The target was the CRISPR system Cms protein Csm2 from Desulfurella.

Target sequence: MNERENSYEKDNSEQKNPSHNITPKDYFKPNSDIVKDDLFSVTANKITESFSKEGKIKGIRIIRKFYDEVLRLRLKLDSANDKEKKFVEILPYLKMLIPKVVYFKNRKNVNVDESFESFIKMNIENITKVKEFEVFCDLFEAVLAYTKKYKEQ

Starting minibinder sequence: EEEEIEELEELLRELEPLYDFLLAVLIRLRELLREFPDADDPEQREARRELVRARQVVFDIKSFVDDLIDAVEDEIEERERRRRRRRR

Computed backbone of the complex, before any changes:
Amino acid sequence: MNERENSYEKDNSEQKNPSHNITPKDYFKPNSDIVKDDLFSVTANKITESFSKEGKIKGIRIIRKFYDEVLRLRLKLDSANDKEKKFVEILPYLKMLIPKVVYFKNRKNVNVDESFESFIKMNIENITKVKEFEVFCDLFEAVLAYTKKYKEQ
Amino acid sequence: EEEEIEELEELLRELEPLYDFLLAVLIRLRELLREFPDADDPEQREARRELVRARQVVFDIKSFVDDLIDAVEDEIEERERRRRRRRR
Repeated sequence: MNERENSYEKDNSEQKNPSHNITPKDYFKPNSDIVKDDLFSVTANKITESFSKEGKIKGIRIIRKFYDEVLRLRLKLDSANDKEKKFVEILPYLKMLIPKVVYFKNRKNVNVDESFESFIKMNIENITKVKEFEVFCDLFEAVLAYTKKYKEQ
Repeated sequence: EEEEIEELEELLRELEPLYDFLLAVLIRLRELLREFPDADDPEQREARRELVRARQVVFDIKSFVDDLIDAVEDEIEERERRRRRRRR
């Protein structure tokens, strides 16, 4: 027996980016599937603020397009009889958003900020469970709602 | 003429609230769908199928509205570019 159950404990010691660089591990209260109280309010607001400069966000319409794709996948999951099987089927297409955000970050004209690229990458690369995907959808919904506080760049 | 660009901008201002409304409808339908979790009750199964169908229809309409917003924005940009070239 050479494994230690404490080798994957990563609660407070992994709070290196609590404001706008979070991963699915950061969605939940320690040792539970209960979502943190302020995830959709304080955290979502800080994530959205990180996309902005001087009260403006680059590419709000592009951000909406990404959210629409996430929402489309969520609709497929919600309609399925077996959510676990459906999640396995949709996960590759969720991960296709990673190369898409790289493209839109590096596009010469209408583009997105690197903070939005980080938001997409950090969350989607690390989603491995149905619950994590469901919470990500809700988080992104809150983030999109907070973009209403900003003008399009 | 410039009035055509202003008409397109007015249309854009009307389409954005429509997008927002359709998104709000999708959110409410998701919440309502949670009230019909399963399947052994024929009436709940039928209600669930209706809600799934409604969500898909509303999503498709929202997607169409968002595509229309893109098209209007592209048309405004094209007309502004051509107006600048005509000013010689």

All structures and binding effects described here were predicted by computation, and none was measured.

When p.Asp66Gln was introduced into the binder, predicted binding stayed about the same, and the starting design remained the parent sequence. Binder Asp66, in helix 2, had formed salt bridges with target Arg61, Arg64 and Lys65 while sitting near the like-charged target Asp68. Glutamine made only a hydrogen bond to target Arg64, and binder Asp67 and Ile69 lost their contacts with target Lys65 and Arg61, respectively. Relief from repulsion may have offset the lost attraction.

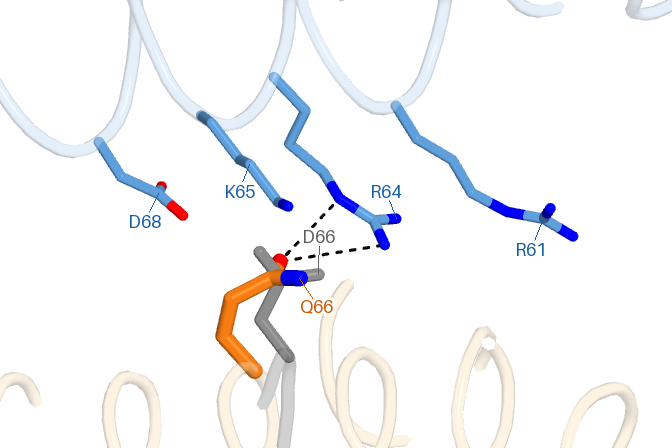
The p.Asp66Gln site, with the old side chain in gray, the new one in orange, and target Arg61, Arg64, Lys65 and Asp68 in blue. In every panel, a dashed line is a polar contact in that particular model; the text counts only contacts that most of the models share.

With p.Arg55Tyr in place, the binder was predicted to bind far worse. Binder Arg55, in helix 2, had rested against target Leu75 and paired its charge with target Asp78. The variant could not be placed reliably on the target, so its contacts were unknown, but a rigid, neutral ring was probably a poor substitute for a flexible chain with a charged tip.

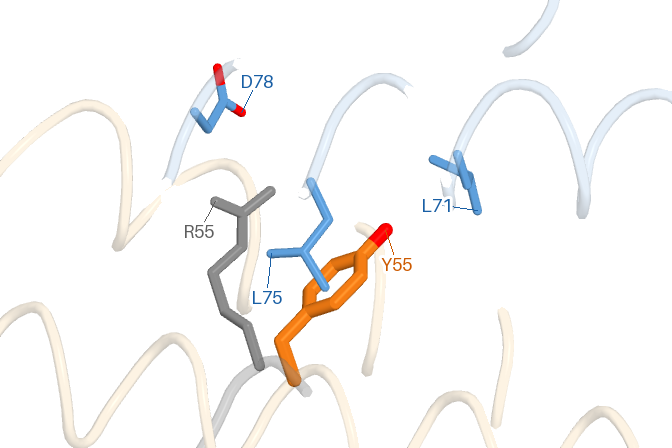
Binder substitution p.Arg55Tyr, with target Leu71, Leu75 and Asp78.

Following p.Asp66Glu, the complex showed essentially unchanged binding in the model, and the parent sequence was retained. The longer acid kept the salt bridges to target Arg64 and Lys65 and remained near target Asp68, but no longer engaged target Arg61. Binder Asp67 and Asp70 also lost salt bridges, while binder Arg34 gained one with target Asp138. Position 66 appeared to tolerate polar side chains of differing length and charge.

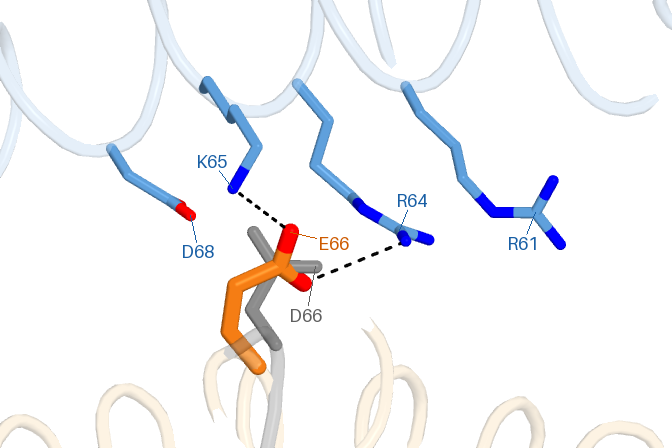
Binder substitution p.Asp66Glu, with target Arg61, Arg64, Lys65 and Asp68.

When p.Arg55His was introduced, predicted binding weakened sharply. Histidine lay against target Leu71 and Leu75 but did not replace the salt bridge to target Asp78. Binder Phe59 lost its packing on those same leucines, and binder Asp66 lost its bridge to target Arg64. The ring may have gained its nonpolar contact at the expense of a neighbor, a reason to inspect more than the substituted residue.

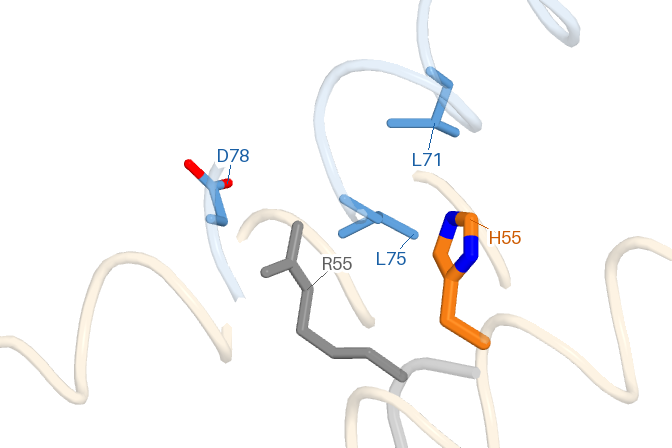
Binder substitution p.Arg55His, with target Leu71, Leu75 and Asp78.

With p.Leu23Met and p.Arg30Met together in helix 1, the binder was expected to bind about as well as before, and neither was carried forward. Binder Met23 packed against target Tyr67 as leucine had. Binder Met30 exchanged a salt bridge with target Glu141, and an unfavorable approach to target Arg74, for nonpolar contact with target Leu71 and Leu75. Binder Leu26 also settled against target Leu71, but binder Tyr19 lost its hydrogen bond to target Asp68. The gains and losses seemed to cancel.

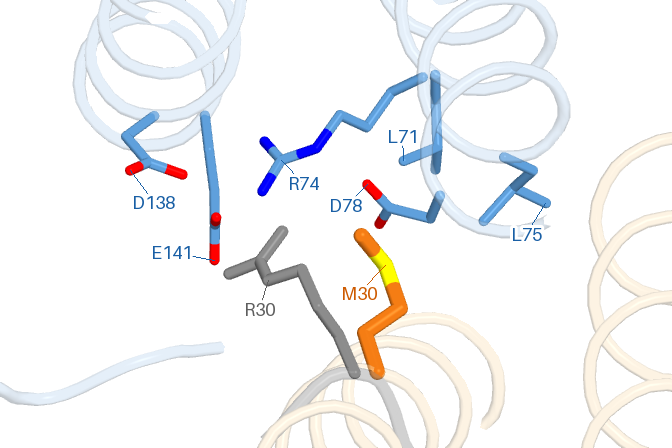
Binder substitution p.Arg30Met, with target Leu71, Arg74, Leu75, Asp78, Asp138 and Glu141.

Following p.Gln56Lys and p.Glu73Ile, both in helix 2, the complex showed improved predicted binding, and this variant became the parent sequence. Binder position 56 made no persistent target contact before or after. At binder position 73, isoleucine kept the packing against target Arg61 but gave up the salt bridge. Arginine has a hydrocarbon stem that can suit a nonpolar partner, and both substitutions made the binder less negative. The contacts did not clearly explain the gain, however, and neither substitution was tested alone.

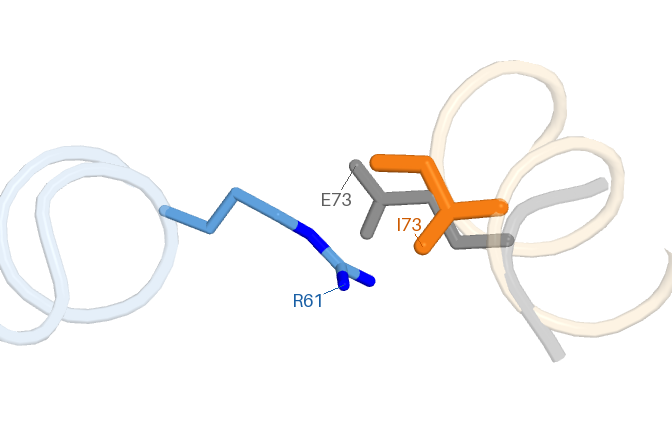
Binder substitution p.Glu73Ile, with target Arg61.

When p.Arg55Asn and p.Phe59Tyr were introduced into the new parent sequence, computed binding fell steeply, and no dependable arrangement of the complex emerged. Binder Arg55 had engaged target Leu75 and Asp78, while binder Phe59, a helical turn away, had covered target Leu71, Arg72 and Leu75. The pair removed reach and charge from one position and added polarity to the other, so either could have contributed.

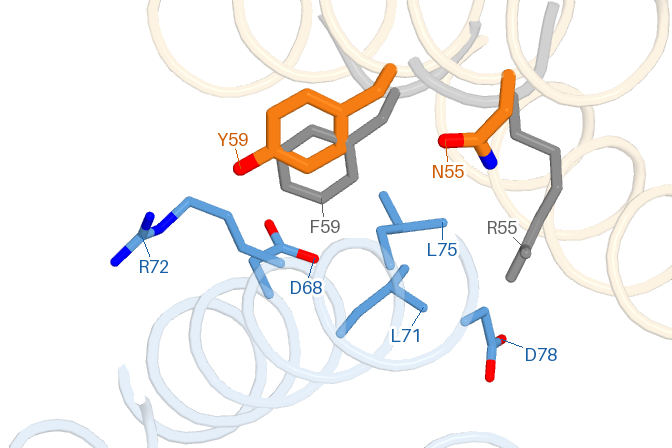
Binder substitutions p.Arg55Asn and p.Phe59Tyr laid onto the parent's pose, with target Asp68, Leu71, Arg72, Leu75 and Asp78.

With p.Tyr19Phe and p.Leu26Ala in helix 1, the binder was predicted to bind much more weakly, and its position on the target became uncertain. Binder Tyr19 had leaned on target Arg64 and hydrogen-bonded to target Asp68, while binder Leu26 had only grazed target Leu71. Phenylalanine lacks the hydroxyl needed for that bond, and alanine might have left a gap in the local packing. The two effects could not be separated.

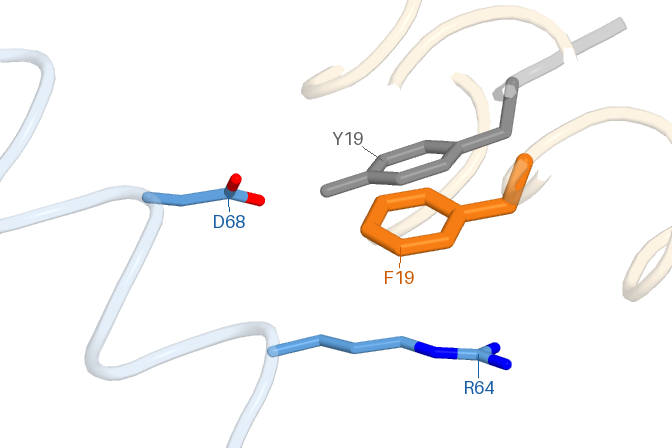
Binder substitution p.Tyr19Phe, with target Arg64 and Asp68.

Following p.Arg55Ser, the modelled complex showed impaired binding. Serine scarcely reached target Leu75 and lost both the packing and the salt bridge that arginine had made with target Asp78. Since a small side chain and two different rings had each fared worse here, crowding alone was an unlikely explanation. The site seemed to favor arginine's combination of length, flexibility and a charged, hydrogen-bonding end.

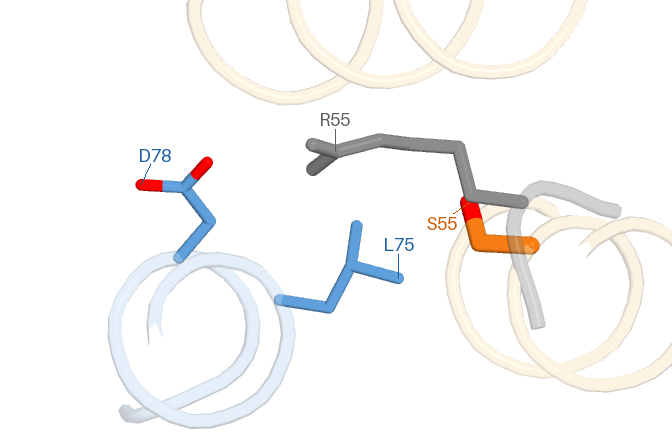
Binder substitution p.Arg55Ser, with target Leu75 and Asp78.

When p.Phe59Tyr was introduced alone, predicted binding weakened. Tyrosine preserved the packing against target Leu71, Arg72 and Leu75 and even added a hydrogen bond to the backbone of target Asp68. A hydroxyl must shed water to enter an interface, and the new bond may not have repaid that cost. The loss was smaller than with the earlier pair, suggesting that p.Arg55Asn had added to the damage there.

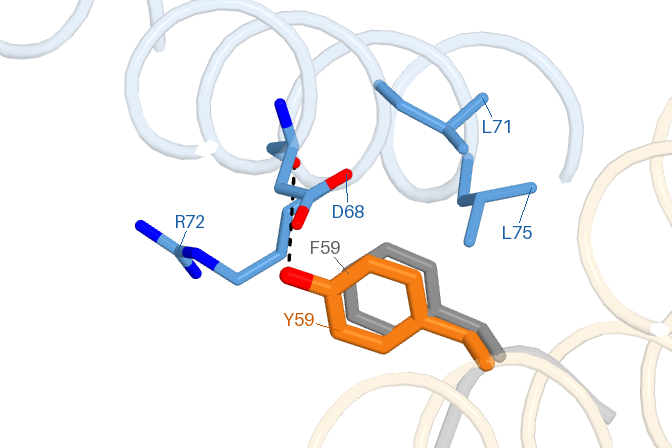
Binder substitution p.Phe59Tyr, with target Asp68, Leu71, Arg72 and Leu75.

With p.Leu23His in place, the binder was predicted to bind better, and the substitution joined the parent sequence. Leucine had packed against target Tyr67, whereas histidine only brushed target Tyr67, Asp68 and Leu71. The larger changes lay elsewhere along helix 1. Binder Asp20 lost its salt bridge to target Lys148, and binder Ile27 and Arg30 left target Glu141. In exchange, binder Leu26 and Arg30 packed against target Leu75, and Arg30 paired with target Asp78. The benefit was plausibly indirect, arising from closer engagement of the target helix that binder helix 2 already contacted.

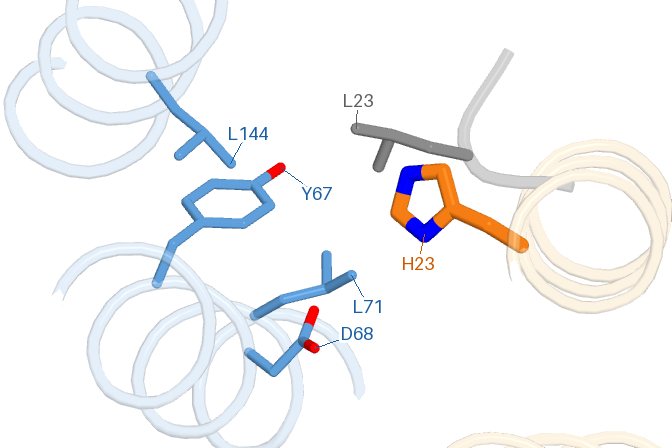
Binder substitution p.Leu23His, with target Tyr67, Asp68, Leu71 and Leu144.

Following p.Ile69Val, the complex showed greatly impaired binding in the prediction. Binder Ile69, in helix 2, had rested against target Arg61, but valine made only glancing contact with target Arg61 and Arg64. Valine is smaller by a single carbon, so close packing here may have mattered, although this modest change in contacts did not fully explain so large a loss.

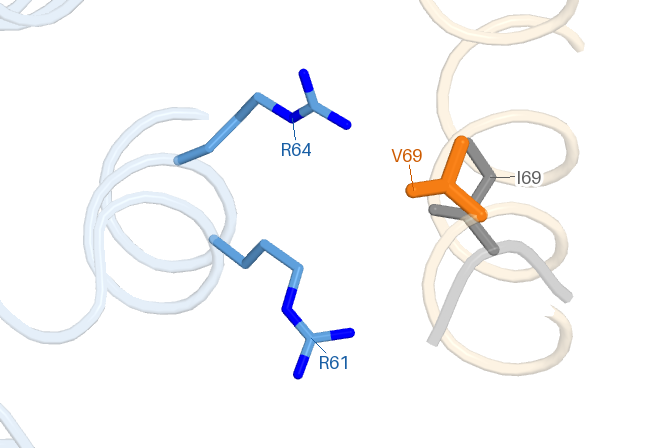
Binder substitution p.Ile69Val, with target Arg61 and Arg64.

When p.Tyr19Glu was introduced, computed binding became far weaker. Glutamate formed a salt bridge with target Arg64, replacing tyrosine's packing on that residue and its hydrogen bond to target Asp68. The binder shifted: its Glu16 lost target Arg64, and its Leu26 and Arg30 came away from target Leu75. Binder Asp20, Ile27 and Arg30 picked up target Lys148, Glu141 and Asp138, respectively. An acid probably suited the target's arginine but not the neighboring aspartate, whereas tyrosine had accommodated both.

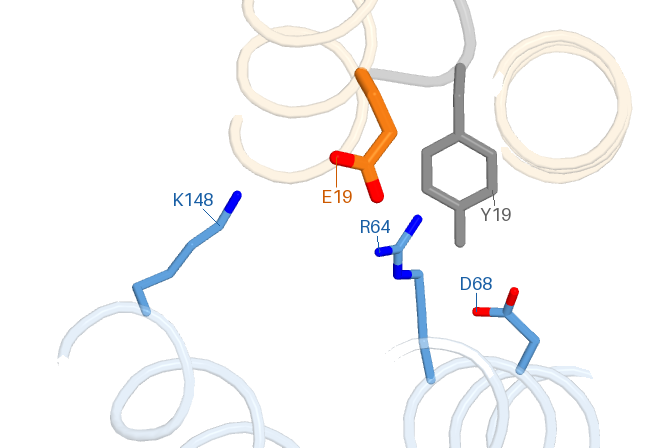
Binder substitution p.Tyr19Glu, with target Arg64, Asp68 and Lys148.

With p.His23Trp in place, the binder was expected to bind about the same, so histidine stayed in the parent sequence. In place of histidine's light contacts, tryptophan hydrogen-bonded to target Tyr67 and packed against target Tyr67, Glu141, Leu144 and Ala145. Binder Asp20 regained target Lys148, and binder Ile27 and Arg30 returned to target Glu141. Binder Arg30 also moved clear of target Arg74, but both it and binder Leu26 lost their packing on target Leu75. The large ring apparently traded one patch of surface for another without net benefit.

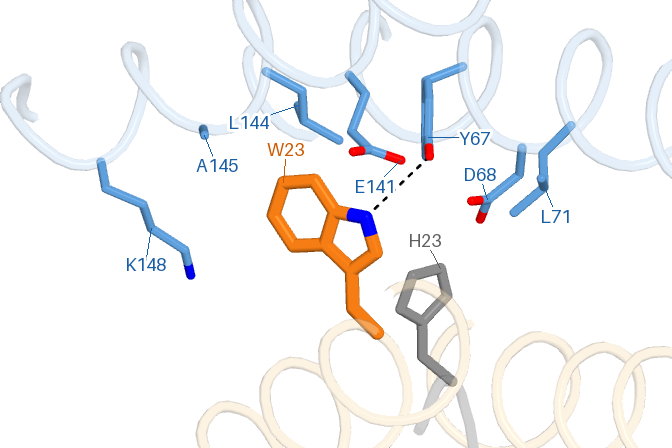
Binder substitution p.His23Trp, with target Tyr67, Glu141, Leu144, Ala145 and Lys148 among the residues drawn.

Following p.Tyr19Lys and p.Leu26Tyr, the complex showed severely impaired predicted binding and had no trustworthy geometry. Lysine would have put a positive charge near target Arg64, where binder Tyr19 had packed while bonding to target Asp68. Tyrosine might also have been too bulky for the spot where binder Leu26 met target Leu75. Every variant lacking Tyr19 had fared badly, although only p.Tyr19Glu had tested that position alone.

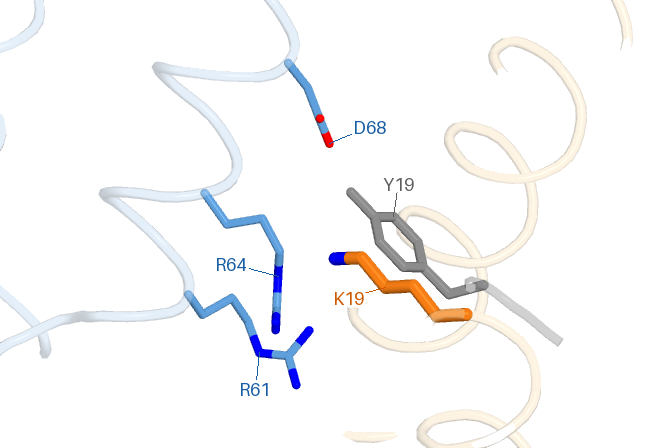
Binder substitution p.Tyr19Lys, with target Arg61, Arg64 and Asp68.

When p.Leu26Ile was introduced, predicted binding improved, and the substitution was kept. Isoleucine touched target Leu75 more lightly than leucine had, and the gains appeared on binder helix 2. There, Phe59 recovered packing on target Leu75 that had been present in earlier designs, while binder Asp60 formed a salt bridge and binder Ser63 a hydrogen bond with target Arg72. Isoleucine branches closer to the backbone than leucine, and this change of shape in helix 1 may have let the neighboring helix seat better.

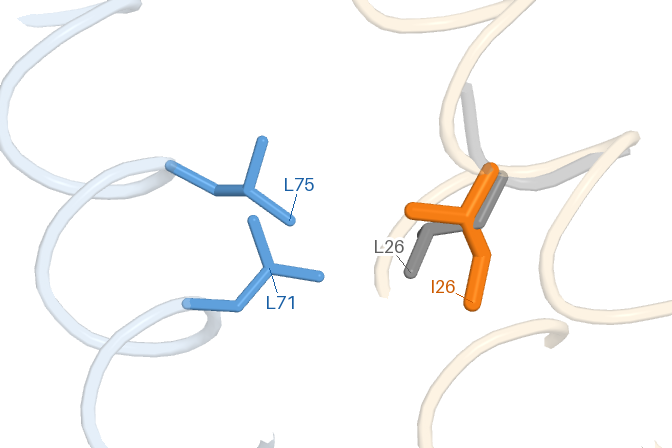
Binder substitution p.Leu26Ile, with target Leu71 and Leu75.

That variant was the best overall, carrying p.Leu23His, p.Leu26Ile, p.Gln56Lys and p.Glu73Ile. It was predicted to bind far better than the starting design, and its interface was modelled with confidence.

Final sequence: EEEEIEELEELLRELEPLYDFLHAVIIRLRELLREFPDADDPEQREARRELVRARKVVFDIKSFVDDLIDAVIDEIEERERRRRRRRR

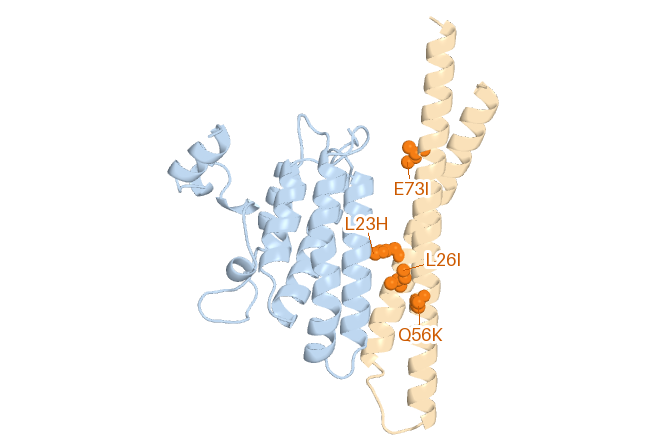
The whole final complex, with the target in pale blue, the binder in pale orange, and side chains that differ from the start as orange spheres.

The predictions favored a binder that followed the target helix from Arg61 to Ser79, covering its leucines and complementing the charges around them. At the center, binder position 59 did better with phenylalanine than tyrosine against target Asp68, Leu71, Arg72 and Leu75. Binder position 19 favored tyrosine, with a ring for target Arg64 and a hydroxyl for target Asp68. Binder position 55 favored arginine over every replacement tried. In the final complex it packed against target Leu75 and hydrogen-bonded to that residue's backbone and to target Ser79, while binder Arg30 paired with target Asp78, so its reach may have mattered as much as its charge.

Around these positions, the acidic binder residues Glu16, Asp66, Asp67 and Asp70 met the basic cluster of target Arg61, Arg64 and Lys65, although position 66 also accepted glutamine or glutamate. Binder Ile69 and Ile73 supplied nonpolar packing for target Arg61, binder Lys62 paired with target Asp68, and binder Asp60 and Ser63 held target Arg72. At binder positions 23 and 26, the predictions favored histidine and isoleucine, whose light contacts seemed to let other residues fit better. They argued against replacing binder Arg55, putting an acid at position 19, adding a hydroxyl to Phe59 or shortening Ile69, and they did not reward a new hydrogen bond or salt bridge for its own sake.